# A nanobody against a bacterial pterin dehydratase

The target is a putative pterin-4-alpha-carbinolamine dehydratase from bacteria. The site combines helices and loops near its N terminus with part of a helix near its C terminus.

Target sequence: MSTTAEQLSQKKCAPCEGGVPPLSAQEARDLVAQVEGWVISDDGKRIRREWTAKHFKAAMEFLNRVAELAEEDGHHPDLHLSGYRHVTIELTTHAIGGLSENDFILAAKINRLPIAIRG

Starting nanobody sequence: ELQLVESGGGLVQAGGSLTVSCAASGFTNSAYTMGWSRQAPGKERELVAYIIRQGITFYEDTVKGRFTISRDNAKNTLYLQMNSLKPEDTAMYYCARLDGSTGEPAYWGQGTQVTVSG

Modelled complex:
């Protein structure tokens, strides 16, 4: 039987139409526990993870891989690069004003992407 | 009117398998998080498995690997396939619709008894 983390990484994001409620706080807590490194924001409406890449080029390569993944799944995170190598990625579903399964599907896929980190 | 009707319970030998079903009416089950709770004699009801709207599933540690929750959207029916049953799985099994705000079970059926002997 596959784990919930494996189930997430194997699914493709589906369109999320308005009028569907966001995940409950409990559902979000259960899901975020399955995606290493991600935390729920104070308002409960987004998840985020931070990385410190080896250098600027490594950060950019990782972000470009995230961009390709986001285009394939049709779900787009907020991407932040600061301090030349500090990456923050945030996920939310704007159509419903909160978190959906898509946010966690993409988080699980992002966790599988390579990133060069000083060692 | 909203109804959840469980069926398929019964007596089964330890190590055996059993599937319980929950027919939903008055709402579309795939639009909600649905789950199975159980209540053993002298114990509190516990949520043992749930499935969220796009099909991601969660299981209590004591049933993980042995139980599988699923649903058939065409029949508006939720299932719990129970394999490798143990006497400790003996309980009344309830189908539940979880509340979209709190994430706690908000509606239940009358339950179906599963008894594991041996």
């Amino acid at each position: 039987m596959s784990t919930t983390a494996e189930q997430l990484s194997q699914k493709k994001c589906a369109p999320c139409e308005g009028g569907v409620p966001p995940l409950s706080a409990q559902e979000a807590r259960d899901l975020v526990a399955q995606v290493e490194g991600w935390v729920i924001s104070d308002d409960g409406k987004r998840i985020r993870r931070e990385w410190t890449a080896k250098h600027f080029k490594a950060a950019m390569e990782f972000l470009n891989r995230v961009a390709e993944l986001a285009e394939e799944d049709g779900h787009h995170p907020d991407l932040h690069l600061s301090g030349y190598r500090h990456v923050t990625i945030e996920l939310t579903t704007h159509a419903i004003g909160g978190l959906s399964e898509n946010d966690f599907i993409l988080a699980a896929k992002i966790n599988r992407l390579p990133i060069a980190i000083r060692g | 009117e909203l109804q959840l009707v469980e069926s398929g319970g019964g007596l089964v030998q330890a190590g055996g398998s059993l599937t319980v079903s929950c027919a939903a009416s008055g709402f579309t089950n795939s639009a909600y998080t649905m789950g199975w709770s159980r209540q053993a004699p002298g114990k509190e009801r516990e949520l043992v498995a749930y499935i969220i709207r796009q099909g991601i599933t969660f299981y209590e540690d004591t049933v993980k690997g042995r139980f599988t929750i699923s649903r058939d959207n065409a029949k508006n029916t939720l299932y719990l396939q129970m394999n490798s049953l143990k006497p400790e799985d003996t309980a009344m099994y309830y189908c539940a619709r979880l509340d979209g705000s709190t994430g706690e079970p908000a509606y239940w059926g009358q339950g179906t008894q599963v008894t594991v002997s041996g």

Every structure and effect on binding described here is computed, not measured. Both chains are numbered sequentially, without an antibody numbering scheme. Each mutant is built from and compared with the reference, the best design so far, which is initially the starting nanobody.

## The CDR3 edge

G103R replaces a binder glycine that only grazes target S24. The predicted effect is negative. The mutant has no reliably modelled pose, but a long, charged side chain may be hard to accommodate where there was none.

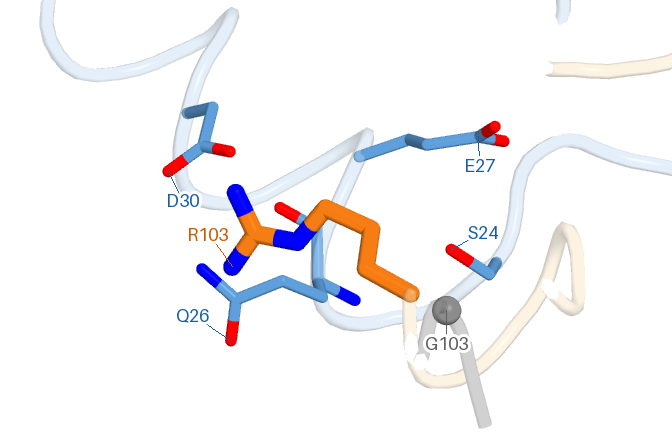
G103R is overlaid on the reference pose near target S24, Q26, E27 and D30, with the old side chain gray, the new one orange and target residues blue. Throughout, dashed lines are the polar contacts of just the one model drawn; the discussion ignores those that don't recur across predictions.

## CDR2 and the target's helices

G55E and F58N come together. Binder G55 lightly touches target Q7 and E101, while binder F58 rests against target T4, D30 and L31. The pair is predicted to be deleterious, and its placement is uncertain. Losing either glycine's backbone freedom or the nonpolar ring could be responsible.

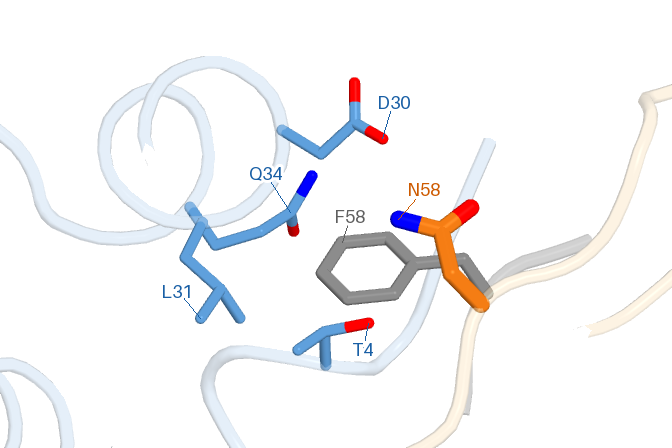
F58N is shown with target T4, D30, L31 and Q34.

F58H changes only the ring that meets target T4, D30 and L31. Its predicted effect is negative. No dependable pose emerges, though histidine's polarity plausibly makes it a poorer partner for the target's leucine.

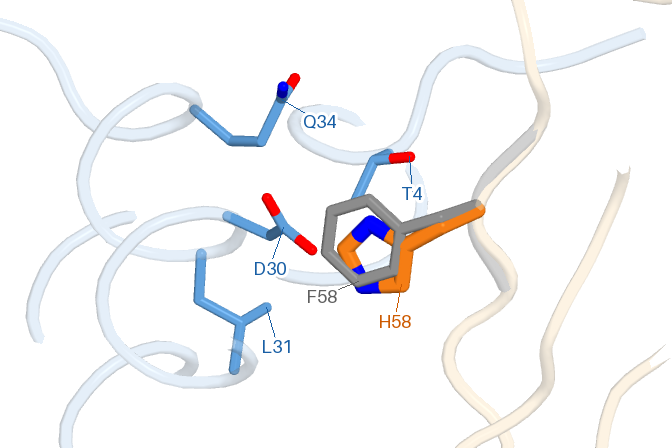
F58H is overlaid on the reference pose beside target T4, D30, L31 and Q34.

R53E reverses the charge of a binder residue that lies against target V20 and hydrogen-bonds to the backbone of target P21. The mutation is predicted to be deleterious. Its contacts are unresolved, but glutamate lacks arginine's reach and hydrogen-bond donors, and nearby target E27 and E101 may repel it.

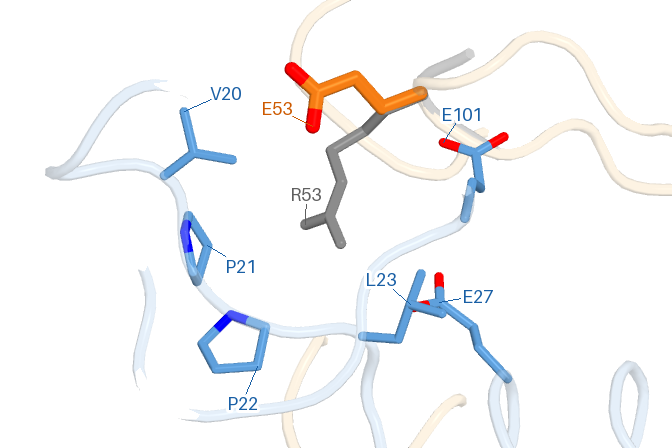
R53E is overlaid on the reference pose near target V20, P21, E27 and E101.

I56N alters a binder side chain nestled among target Q7, L8, K11 and E101. The effect on predicted binding is negative, with no trustworthy pose to inspect. A small amide probably cannot replace isoleucine's packing against leucine and the carbon stems of the polar residues.

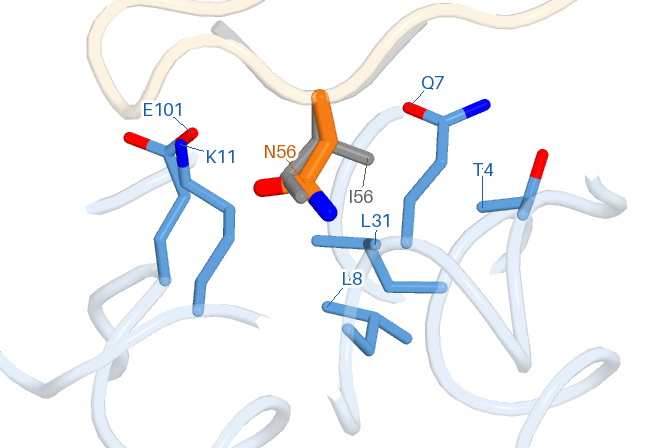
I56N is overlaid on the reference pose among target Q7, L8, K11 and E101.

F58Y adds a hydroxyl to the binder ring beside target T4, D30 and L31. This is predicted to be deleterious, and the geometry remains uncertain. Together with histidine, tyrosine suggests that aromatic character is insufficient here and that polar groups are unwelcome.

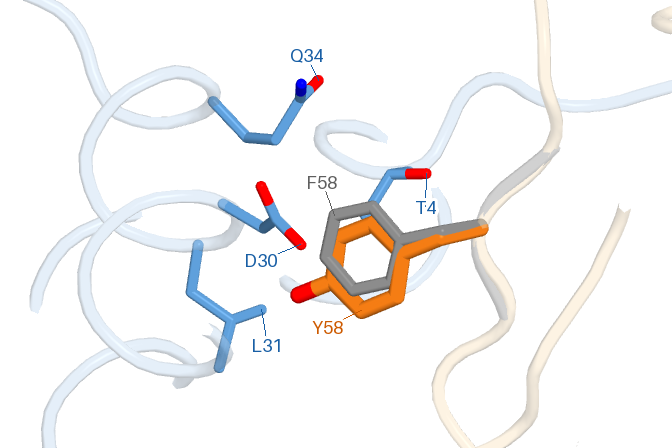
F58Y is overlaid on the reference pose with target T4, D30, L31 and Q34.

Q54Y replaces a binder glutamine whose backbone hydrogen-bonds to target K11 and E101. Its side chain leans on target E101 and hydrogen-bonds to target N102. The predicted effect is negative. The mutant cannot be placed with confidence, but a rigid, bulky ring seems unlikely to reproduce the amide's bonding geometry.

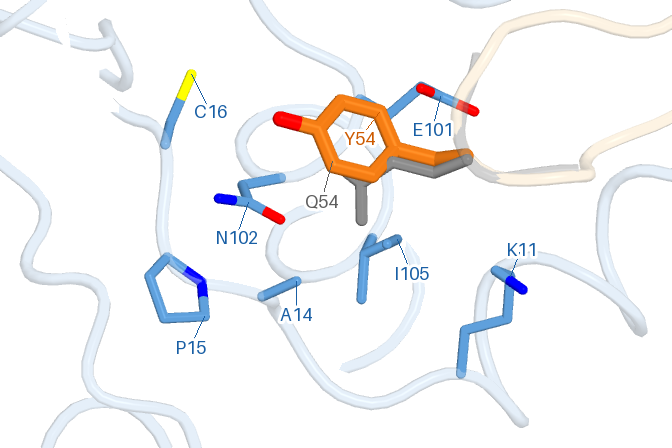
Q54Y is overlaid on the reference pose near target K11, E101, N102 and I105.

I52L moves a methyl branch on a binder side chain that contacts target E27, L31 and E101. It is predicted to be strongly beneficial, and this mutant becomes the reference. Leucine keeps the same partners, while binder Y59 loses its contact with target M1. The contacts alone therefore do not explain the gain, though branching farther from the backbone may give a more comfortable fit.

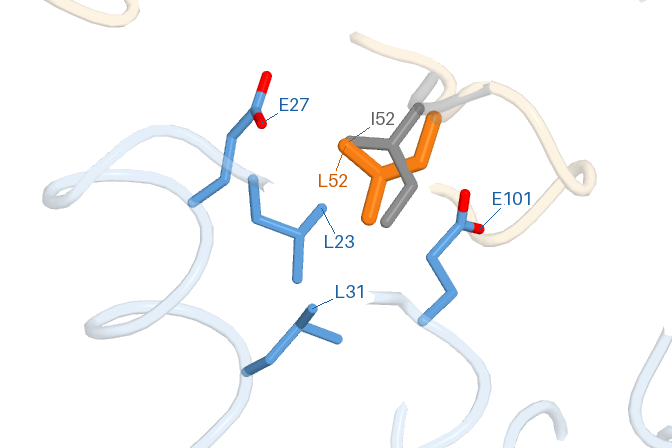
I52L is shown with target L23, E27, L31 and E101.

I56W is paired with F58N. In the current reference, binder I56 touches target Q7, L8 and K11, and binder F58 touches target T4, D30, L31 and Q34. The predicted effect is strongly negative, and no reliable pose results. Tryptophan may crowd one patch while asparagine leaves the other poorly covered, but their contributions cannot be separated.

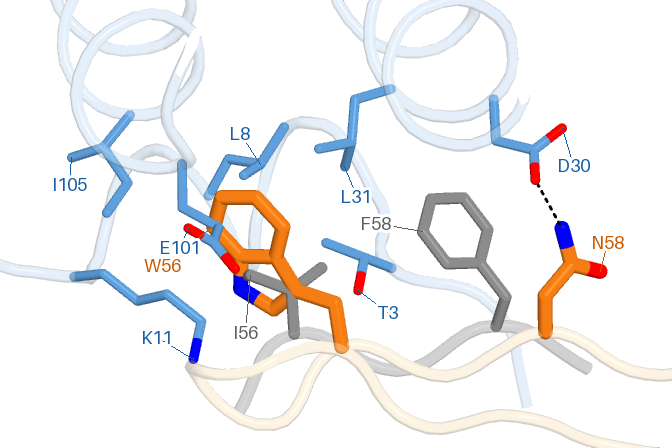
I56W and F58N appear with target residues including L8, K11, D30 and L31.

## CDR3 and the target's proline-containing loop

G100T adds a side chain where the binder just brushes target S24. The predicted effect is positive, so G100T joins I52L in the reference. The threonine sits against target P21, and its compact branch probably supplies a surface for the proline ring that glycine could not.

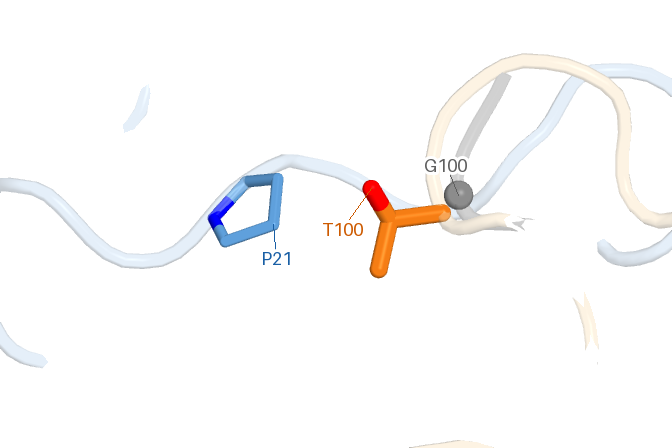
G100T is shown beside target P21.

S101V replaces a binder serine that skims target S24 and A25. The mutation is predicted to be neutral and is not kept. Valine makes the same marginal contacts, suggesting that little of its nonpolar surface is buried.

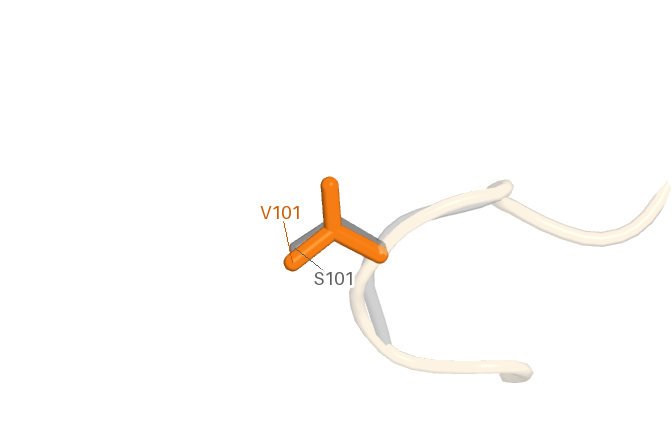
S101V is shown with no target residue close enough to draw.

## Side chains of CDR2 and CDR1

Q54N shortens the binder residue that hydrogen-bonds to target N102 through its side chain and to target K11 and E101 through its backbone. It is predicted to be strongly deleterious. Although the new contacts cannot be established, an amide one carbon shorter may fall short of its partner. Taken with Q54Y, this suggests that both length and chemistry matter.

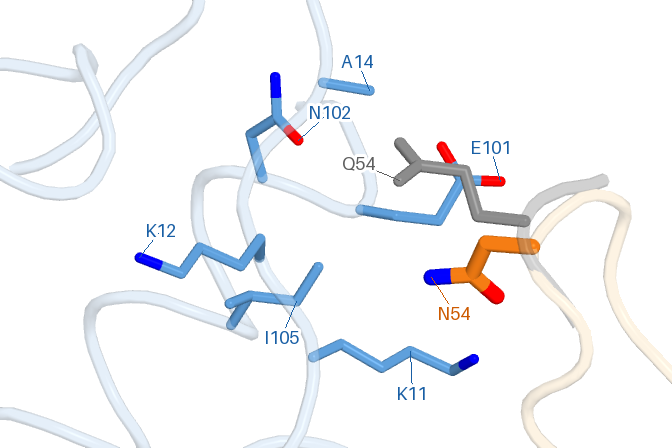
Q54N appears with target residues including K11, E101 and N102.

A31I enlarges a CDR1 residue that has no persistent contact with the target. The predicted effect is neutral, and the reference stands. Isoleucine finds no steady partner either. Binder R53 regains packing against target V20, which is absent in the current reference, without evident benefit.

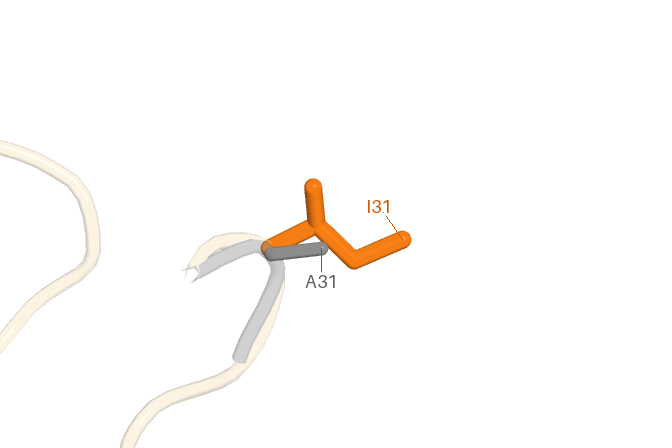
A31I is shown with no target residue within drawing range.

F58L puts an aliphatic side chain in place of the binder ring touching target T4, D30, L31 and Q34. This is predicted to be neutral, so phenylalanine stays. Leucine instead meets target M1, S2, T3 and D30. Binder Y50 gains packing against target M1 and E27, and binder L52 against target L23. Meanwhile, binder I56 loses target Q7, and binder T57 loses its backbone hydrogen bond to target T4. These changes may cancel out. Tolerance of leucine fits a preference for nonpolar side chains, although the polar replacements were made in earlier references.

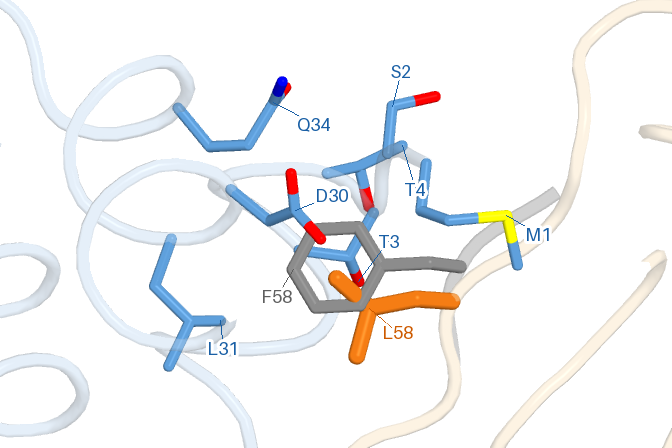
F58L appears with target residues including M1, S2, T3, T4 and D30.

## The rim formed by CDR1 and CDR3

A31I and S101V are combined, changing a binder alanine without a steady partner and a serine at the edge of target S24 and A25. Together they are predicted to be neutral, and the pair is not carried forward. Binder I31 remains unengaged, while binder V101 forms a backbone-to-backbone hydrogen bond with target A25. Such a bond does not require a valine side chain.

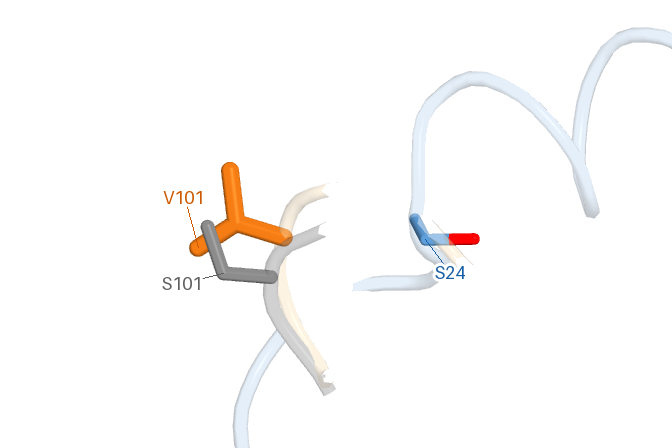
S101V is shown near target S24.

N29F and A31I alter two CDR1 residues, neither in sustained contact with the target. The predicted effect is positive, and both enter the reference. Binder I31 now packs against target P21, although binder F29 has no steady partner. Elsewhere, binder R53 contacts target V20, binder Y59 contacts target M1, and the backbone of binder S101 hydrogen-bonds to that of target A25. Binder F58 loses target Q34. Since A31I alone is neutral, phenylalanine may reshape CDR1 so that isoleucine reaches the proline. N29F is never tested alone, however, so the benefit belongs to the pair.

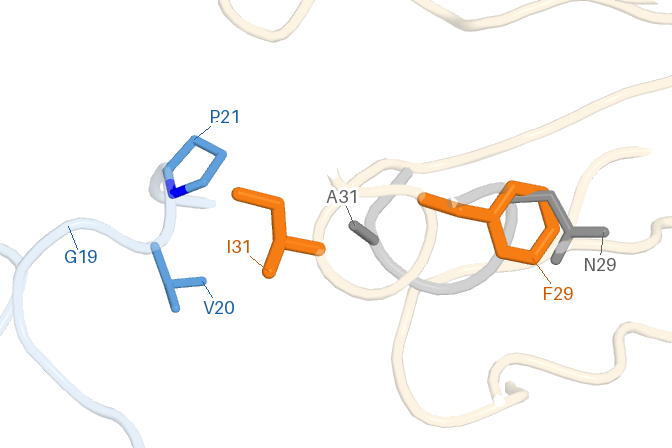
N29F and A31I are shown with target G19, V20 and P21.

## The whole interface

The best design carries N29F, A31I, I52L and G100T, and their combined predicted effect relative to the start is strongly positive. Its interface is modelled with confidence.

Final nanobody sequence: ELQLVESGGGLVQAGGSLTVSCAASGFTFSIYTMGWSRQAPGKERELVAYILRQGITFYEDTVKGRFTISRDNAKNTLYLQMNSLKPEDTAMYYCARLDTSTGEPAYWGQGTQVTVSG

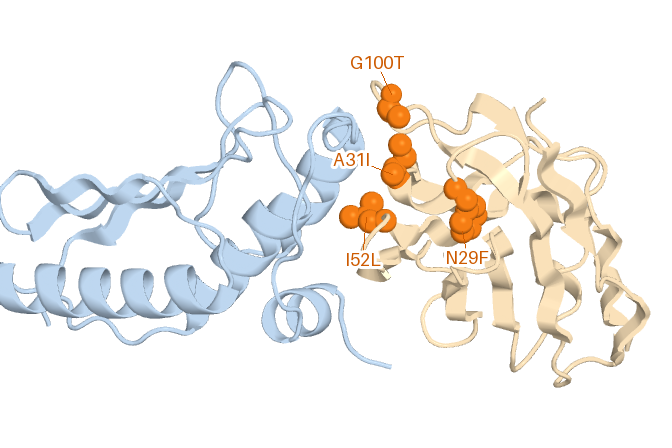
The final complex shows the target in pale blue and the binder in pale orange, with side chains that differ from the start as orange spheres.

The predictions favor an interface centered on CDR2, with well-fitted nonpolar side chains. Binder L52 meets target E27, L31 and E101, binder I56 meets target Q7, L8 and K11, and binder position 58 accepts phenylalanine or leucine. They also favor glutamine at binder position 54, reaching target N102, and arginine at 53, beside target V20. Binder T33, Y50 and T57 hydrogen-bond to target E27, D30 and Q7 respectively, though no mutant tests their importance.

At the rim, the predictions favor covering target P21 with binder T100 and I31, the latter accompanied by F29. Binder position 101 tolerates serine or valine. The binder changes to avoid are polar side chains at 56 or 58, glutamate at 53, a shorter amide or bulky ring at 54, and arginine at 103.